The target is a SKI/SNO/DAC domain-containing protein, with this sequence: MASPAALMPSAPLVQPPPIQTSNSPPPNTPQNNEVKMVEVRGAKLASFTVKDNELICLPQAFDLFLKHLVGGLHTVYTKLKRLQITPVVCNVEQVRILRGLGAIQPGVNRCKLISRRDFETLYNDCTNAR

The starting binder is an antibody Fv, with these heavy and light chains: VH: QVQLQESGPGLVKPSQTLSLTCSFSGFSLSTSGESVGWIRQPSGKGLEWLAHILWDDDKLYNPSLKSRLTISKDTSKNQVSLKITSVTAADTAVYFCAHSRNPTQILNYWGQGTLVTVSS VL: DIQMTQSTSSLSASVGDRVTITCRASQSIYGLLNWYQQKPGKAVKLLIYYASILQSGVPSRFSGSGSGTDYTLTISSLQQEDFATYFCQQRLDIPYTFGQGTKLEIK

Here is the predicted structure of the unmutated complex.
Amino acid sequence: MASPAALMPSAPLVQPPPIQTSNSPPPNTPQNNEVKMVEVRGAKLASFTVKDNELICLPQAFDLFLKHLVGGLHTVYTKLKRLQITPVVCNVEQVRILRGLGAIQPGVNRCKLISRRDFETLYNDCTNAR
Amino acid sequence: QVQLQESGPGLVKPSQTLSLTCSFSGFSLSTSGESVGWIRQPSGKGLEWLAHILWDDDKLYNPSLKSRLTISKDTSKNQVSLKITSVTAADTAVYFCAHSRNPTQILNYWGQGTLVTVSS
Amino acid sequence: DIQMTQSTSSLSASVGDRVTITCRASQSIYGLLNWYQQKPGKAVKLLIYYASILQSGVPSRFSGSGSGTDYTLTISSLQQEDFATYFCQQRLDIPYTFGQGTKLEIK
Repeated sequence: MASPAALMPSAPLVQPPPIQTSNSPPPNTPQNNEVKMVEVRGAKLASFTVKDNELICLPQAFDLFLKHLVGGLHTVYTKLKRLQITPVVCNVEQVRILRGLGAIQPGVNRCKLISRRDFETLYNDCTNAR
Repeated sequence: QVQLQESGPGLVKPSQTLSLTCSFSGFSLSTSGESVGWIRQPSGKGLEWLAHILWDDDKLYNPSLKSRLTISKDTSKNQVSLKITSVTAADTAVYFCAHSRNPTQILNYWGQGTLVTVSS
Repeated sequence: DIQMTQSTSSLSASVGDRVTITCRASQSIYGLLNWYQQKPGKAVKLLIYYASILQSGVPSRFSGSGSGTDYTLTISSLQQEDFATYFCQQRLDIPYTFGQGTKLEIK
């Protein structure tokens, strides 16, 4: 008798569990949407500054530096969870900007950002996971 | 070096389908990040972006023309094709193909263009 | 659709002049703007992408600047070969619209 109750939890009479604030996109402001190209490990990547943190485009960093080390982005997200790293979800305008830069594919509607520090932690984990 | 050349019928009758071919060299559409786009220019007018096709067969179309456009590629022949159905005099233009390498919206190298006239 | 406006359709100048061509977007485009040069009988040439980055092989007398909705192309000392039509293009969203063009003519 598998899971009919699991299909019903979306409409509880009580408040749903708190959403993690790190999964909320940054406010859509000119300051948060100012994009810069930054150099990471010899390549230029798109970045935004959010609450004084430099955040780089995770799919772009994966394609440039991690793709040959791991099988796919799903593996990256599994590793980030284990490392207790929560990437920042892009707002809609940041996604539009990243598509226009070619940092993500034209059909992509969601994207995550990661700090330079957290990216280095992830990169070291990918190279040392043998 | 990257080179592109358009070919087309020159003259097309109204209501027919316009077929264009872009033949290129210096890159392959099997290579990640490569794409080809089509742009047109009516005589004495500005440029209008029509469509793009990417290495992974993803396609982008100008929304105002999407119902009439079909873009496709033949990677083994280094060719991209564009079809425009139900043409009218408004489709008379010089048609260009252009190469993009990441990001796909930067038209780095263009062909010389081919004139297509829609006339009865 | 994002409209791109080049308010000057034709501009006369002499060799050696400093020339500025303007382009305005109907909304902020975050520097996602390219400049192209078109001469009769020749392939269109990319000059500048991302508002200010010079394409390889383009002379250093060309420069681009701007942010938000307002962008400029500058030719610091006009040469004979620079007489052409110049187009801006936004690349934030489809359709990737062009300005109407600015024709630069010999005075």

The site centres on a target helix carrying Glu93, Arg96, Ile97, Gly100 and Leu101, and the following loop with Gly102, Gln105 and Pro106. Target Asn33, Val35, Met37 and Asp63 lie nearby. At the start, the light chain covers the helix and the heavy chain meets the loop. Binder residues are marked heavy or light, and numbering is sequential along each chain. All structures and binding outcomes here come from computation rather than measurement.

What happens when heavy L60D puts an acid in CDR-H2? The swap is predicted to diminish binding sharply. Heavy Leu60 rests against target Pro106, whereas the aspartate mutant cannot be placed reliably on the target. A proline ring offers a nonpolar surface, which probably makes a poor partner for a short, charged side chain.

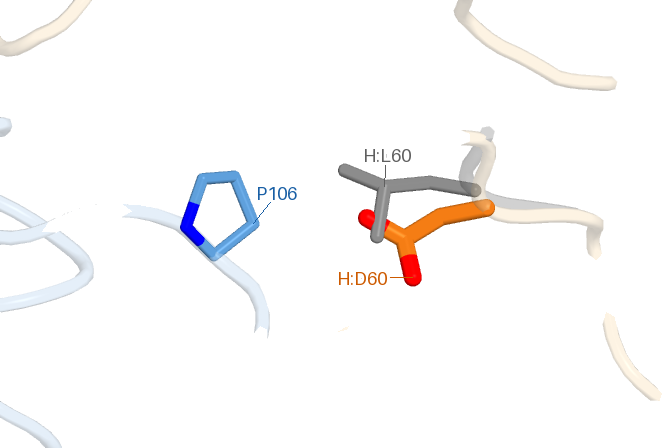
Heavy L60D is overlaid on the earlier pose near target Pro106, with the old side chain gray, the new one orange and target residues blue. The close-ups each come from a single predicted structure, whose polar contacts are dashed; the description keeps to bonds found in a majority of the models.

How does light L32N, in CDR-L1, fare? Predicted binding falls steeply. Light Leu32 nestles against target Ile97, Gly100 and Leu101, and with asparagine no dependable complex emerges. The two side chains are similarly shaped, but an amide needs hydrogen-bond partners that this greasy patch presumably fails to supply.

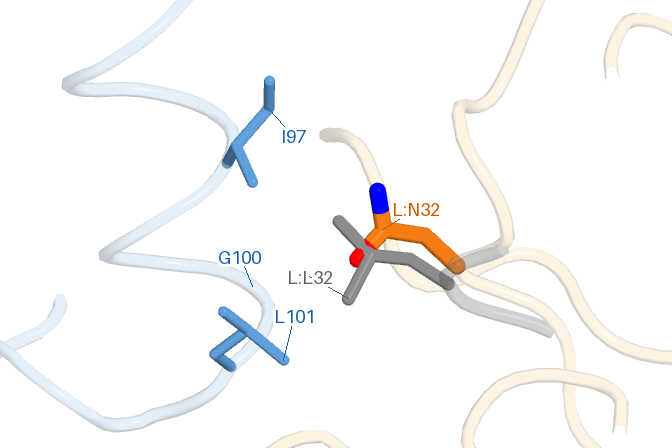
Light L32N is overlaid on the earlier pose beside target Ile97, Gly100 and Leu101.

What does a positive charge do in the same loop, through light Y30R? It is predicted to diminish binding greatly. Light Tyr30 lies against target Asn33, Glu93 and Ile97 and hydrogen bonds to Glu93. Arginine could in principle pair with that glutamate, yet the mutant's position on the target is uncertain. A flexible, charged chain may be no substitute for a flat ring.

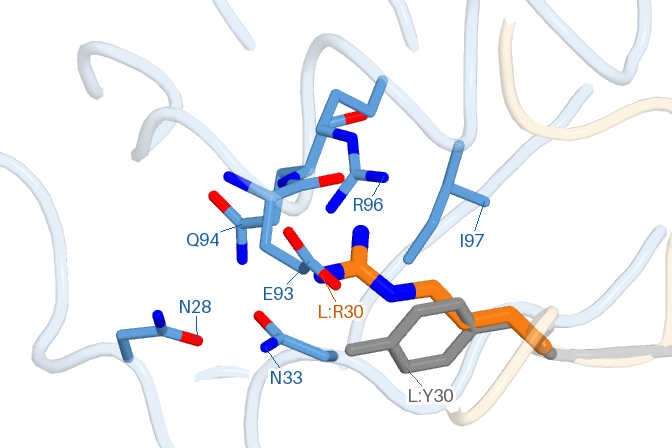
Light Y30R is overlaid on the earlier pose near target Asn33, Glu93, Arg96 and Ile97.

And a purely hydrophobic side chain there, with light Y30I? This mutant is also expected to bind far more weakly than the starting design, and it yields no trustworthy arrangement. Isoleucine cannot hydrogen bond to target Glu93, and its branched shape may fit badly where the ring lay.

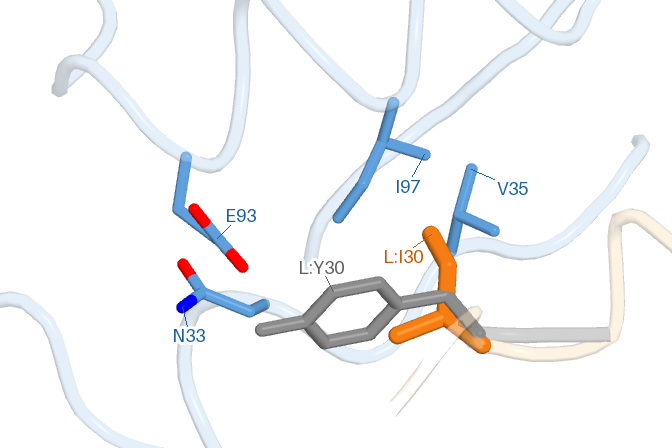
Light Y30I is overlaid on the earlier pose among target Asn33, Val35, Glu93 and Ile97.

What comes of light L92T in CDR-L3? A large loss of binding is predicted. Light Leu92 leans on target Arg96 and Ile97, while the threonine mutant has no well-defined placement. Shorter and more polar, threonine probably covers less of the isoleucine and of the arginine's hydrocarbon stem.

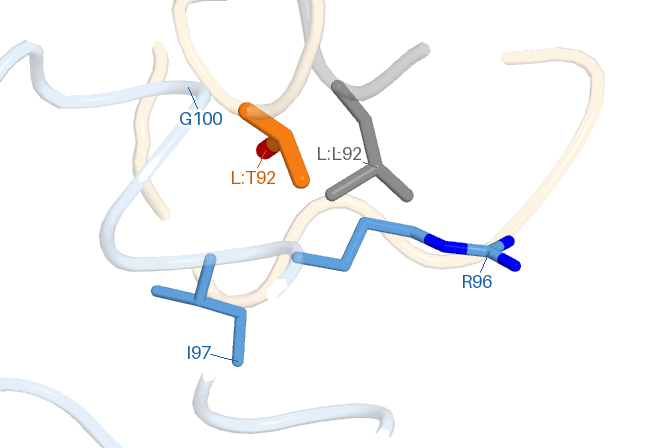
Light L92T appears with target Arg96, Ile97 and Gly100.

What if a leucine shrinks but stays nonpolar, as in light L32V? The swap is predicted to diminish binding, so the starting design remains the best design so far. Light Val32 still touches target Gly100 and Leu101 but no longer reaches Ile97, and the binder shifts. Light Tyr50 gains a hydrogen bond to the backbone of target Val35 and light Ile53 meets target Met37, while light Arg91 loses its hydrogen bond to the backbone of target Gly100. Taken with the asparagine mutant, this suggests that both leucine's reach and its greasiness help seat the light chain.

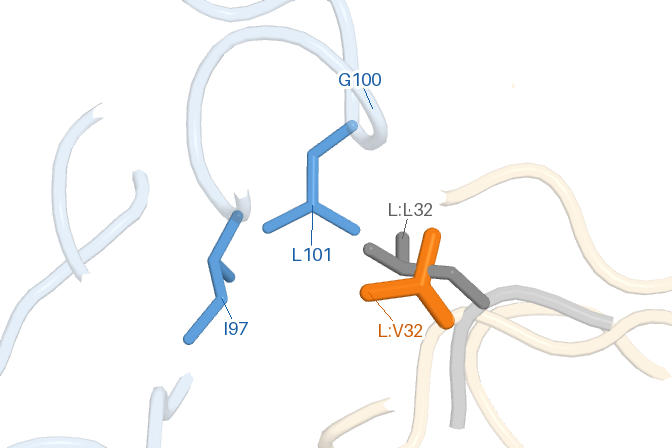
Light L32V is shown beside target Ile97, Gly100 and Leu101.

How does CDR-H3 respond to heavy P103K? This swap is predicted to boost binding greatly, and the mutant becomes the best design so far. Heavy Pro103 only grazes target Gly102, whereas lysine lies against it and forms a salt bridge with target Asp63. A long side chain delivering a positive charge to that acid is the likely reason, and the gain comes despite light Leu32 losing contact with target Ile97.

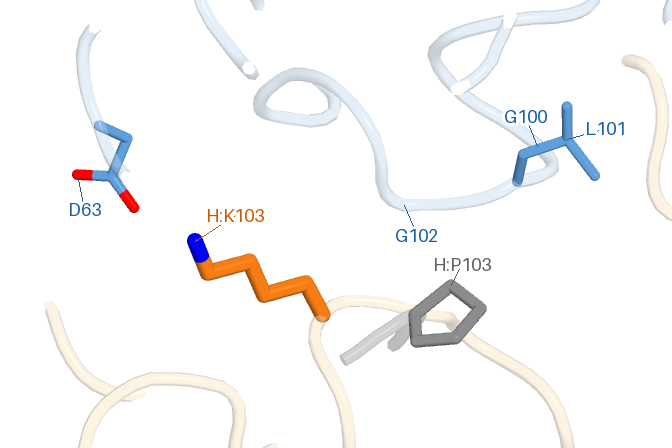
Heavy P103K is shown with target Asp63, Gly100, Leu101 and Gly102.

With heavy Lys103 carried forward, what does heavy L54F do in CDR-H2? Predicted binding stays about the same, and the leucine is kept. Either side chain sits against target Pro106. Heavy Asp58 gains a hydrogen bond to the backbone of target Gly107 while heavy Leu60 loses touch with target Pro106, changes that may offset each other.

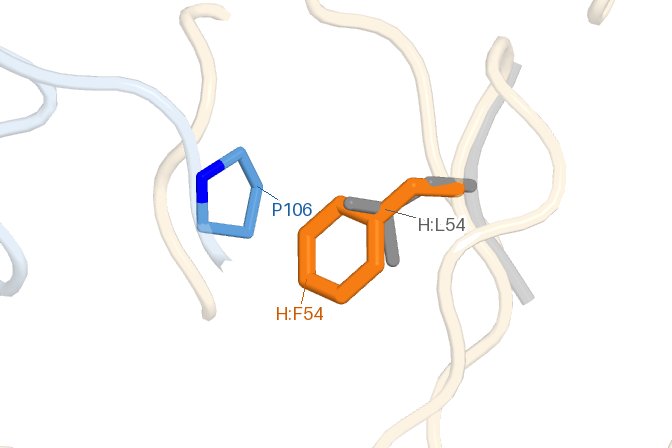
Heavy L54F appears beside target Pro106.

What follows when heavy I106V trims a side chain in CDR-H3? Modelled binding hardly moves, and the swap is left behind. Neither isoleucine nor valine makes lasting contact with the target, so the missing carbon probably matters little to the interface.

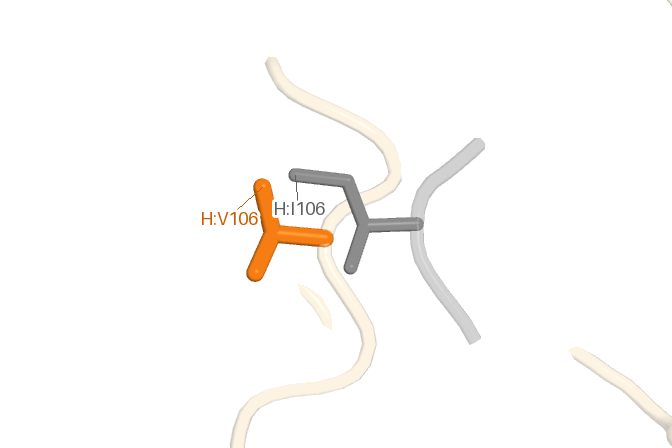
Heavy I106V is shown with no target residue close enough to draw.

How does light Y30R behave alongside heavy Lys103? Once again it is predicted to diminish binding severely. Without the tyrosine that meets target Asn33, Glu93 and Ile97, no convincing complex is found. The lysine evidently cannot make up for losing that ring.

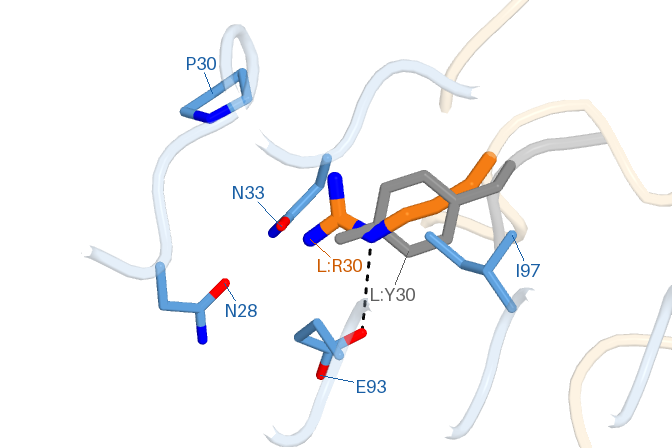
Light Y30R is shown with target Asn28, Pro30, Asn33, Glu93 and Ile97.

What is the effect of removing a charge from CDR-H2 with heavy D56S? Binding is predicted to hold roughly level, and the aspartate stays. Heavy Asp56 hydrogen bonds to target Gln105, while serine has no persistent target contact. That bond seems to be worth little, perhaps because water can satisfy both partners about as well.

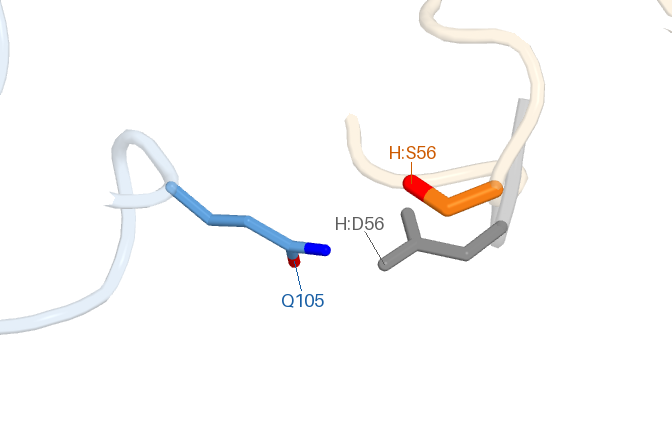
Heavy D56S appears near target Gln105.

Where does light Y30H leave the design? Its computed binding is about equal to that of the best design so far, which keeps its tyrosine. Histidine gives up target Asn33 but preserves the hydrogen bond to Glu93 and the packing against Glu93 and Ile97. Unlike arginine and isoleucine, it shares tyrosine's combination of a flat ring and a hydrogen-bond donor, which may be what this position needs.

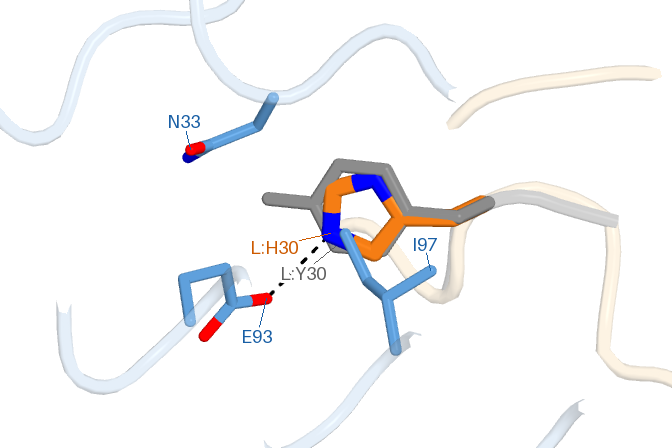
Light Y30H is shown among target Asn33, Glu93 and Ile97.

And light Y30I, now that heavy Lys103 is present? Predicted binding drops heavily. The tyrosine's ring and its bond to target Glu93 are gone, and the mutant cannot be positioned with any certainty. With or without the lysine, hydrophobicity alone appears insufficient here.

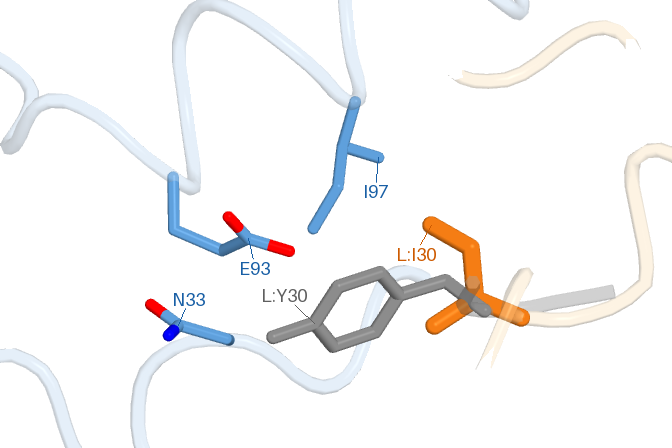
Light Y30I appears with target Asn33, Glu93 and Ile97.

What happens when light R91Y trades a charge for a ring in CDR-L3? The swap is predicted to boost binding, and it is kept. Light Arg91 hydrogen bonds to the backbone of target Gly100, whereas tyrosine rests against that residue. Glycine has no side chain and leaves the helix surface open, so a ring covering it may be worth more than a bond from a flexible arginine.

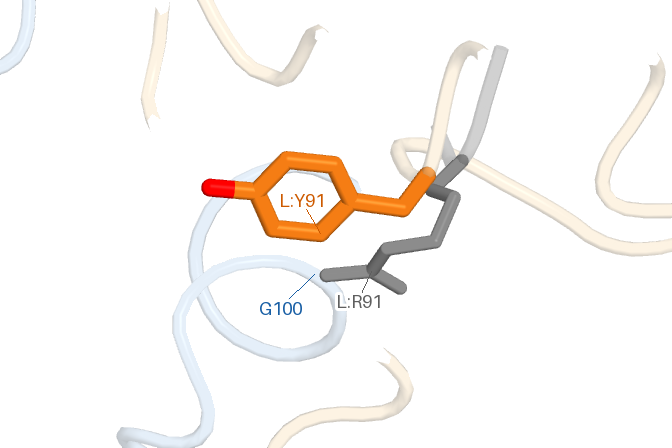
Light R91Y is shown beside target Gly100.

The best design overall carries heavy P103K/light R91Y and is predicted to bind far better than the start: VH: QVQLQESGPGLVKPSQTLSLTCSFSGFSLSTSGESVGWIRQPSGKGLEWLAHILWDDDKLYNPSLKSRLTISKDTSKNQVSLKITSVTAADTAVYFCAHSRNKTQILNYWGQGTLVTVSS VL: DIQMTQSTSSLSASVGDRVTITCRASQSIYGLLNWYQQKPGKAVKLLIYYASILQSGVPSRFSGSGSGTDYTLTISSLQQEDFATYFCQQYLDIPYTFGQGTKLEIK

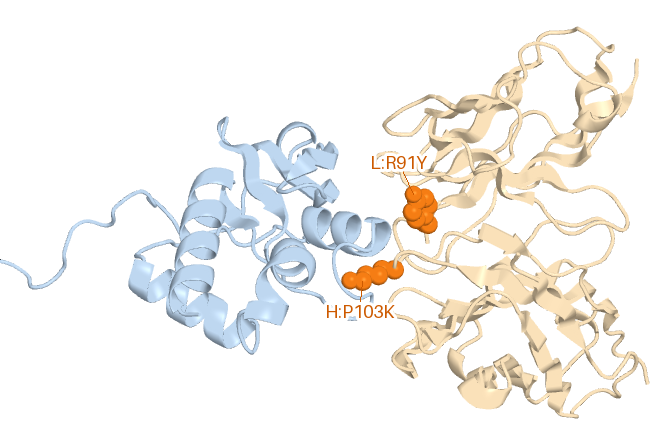
The whole complex shows the target in pale blue, the binder in pale orange, and heavy Lys103 and light Tyr91 as orange spheres.

So what does this target want from a binder? Along its helix, the predictions favor a hydrogen-bonding ring, tyrosine or histidine, at light 30 facing target Glu93, leucines at light 32 and 92 around target Ile97, and tyrosine at light 91 over target Gly100. Light Tyr50 also touches target Leu101, and light Asp93 forms a salt bridge with target Arg96, though no mutant tests either.

On the heavy chain, the predictions favor lysine at 103 to reach target Asp63 and leucine at 60 beside target Pro106, while tolerating the swaps tried at heavy 54, 56 and 106. They argue against an acid at heavy 60, smaller or more polar replacements for the two light leucines, and arginine or isoleucine at light 30.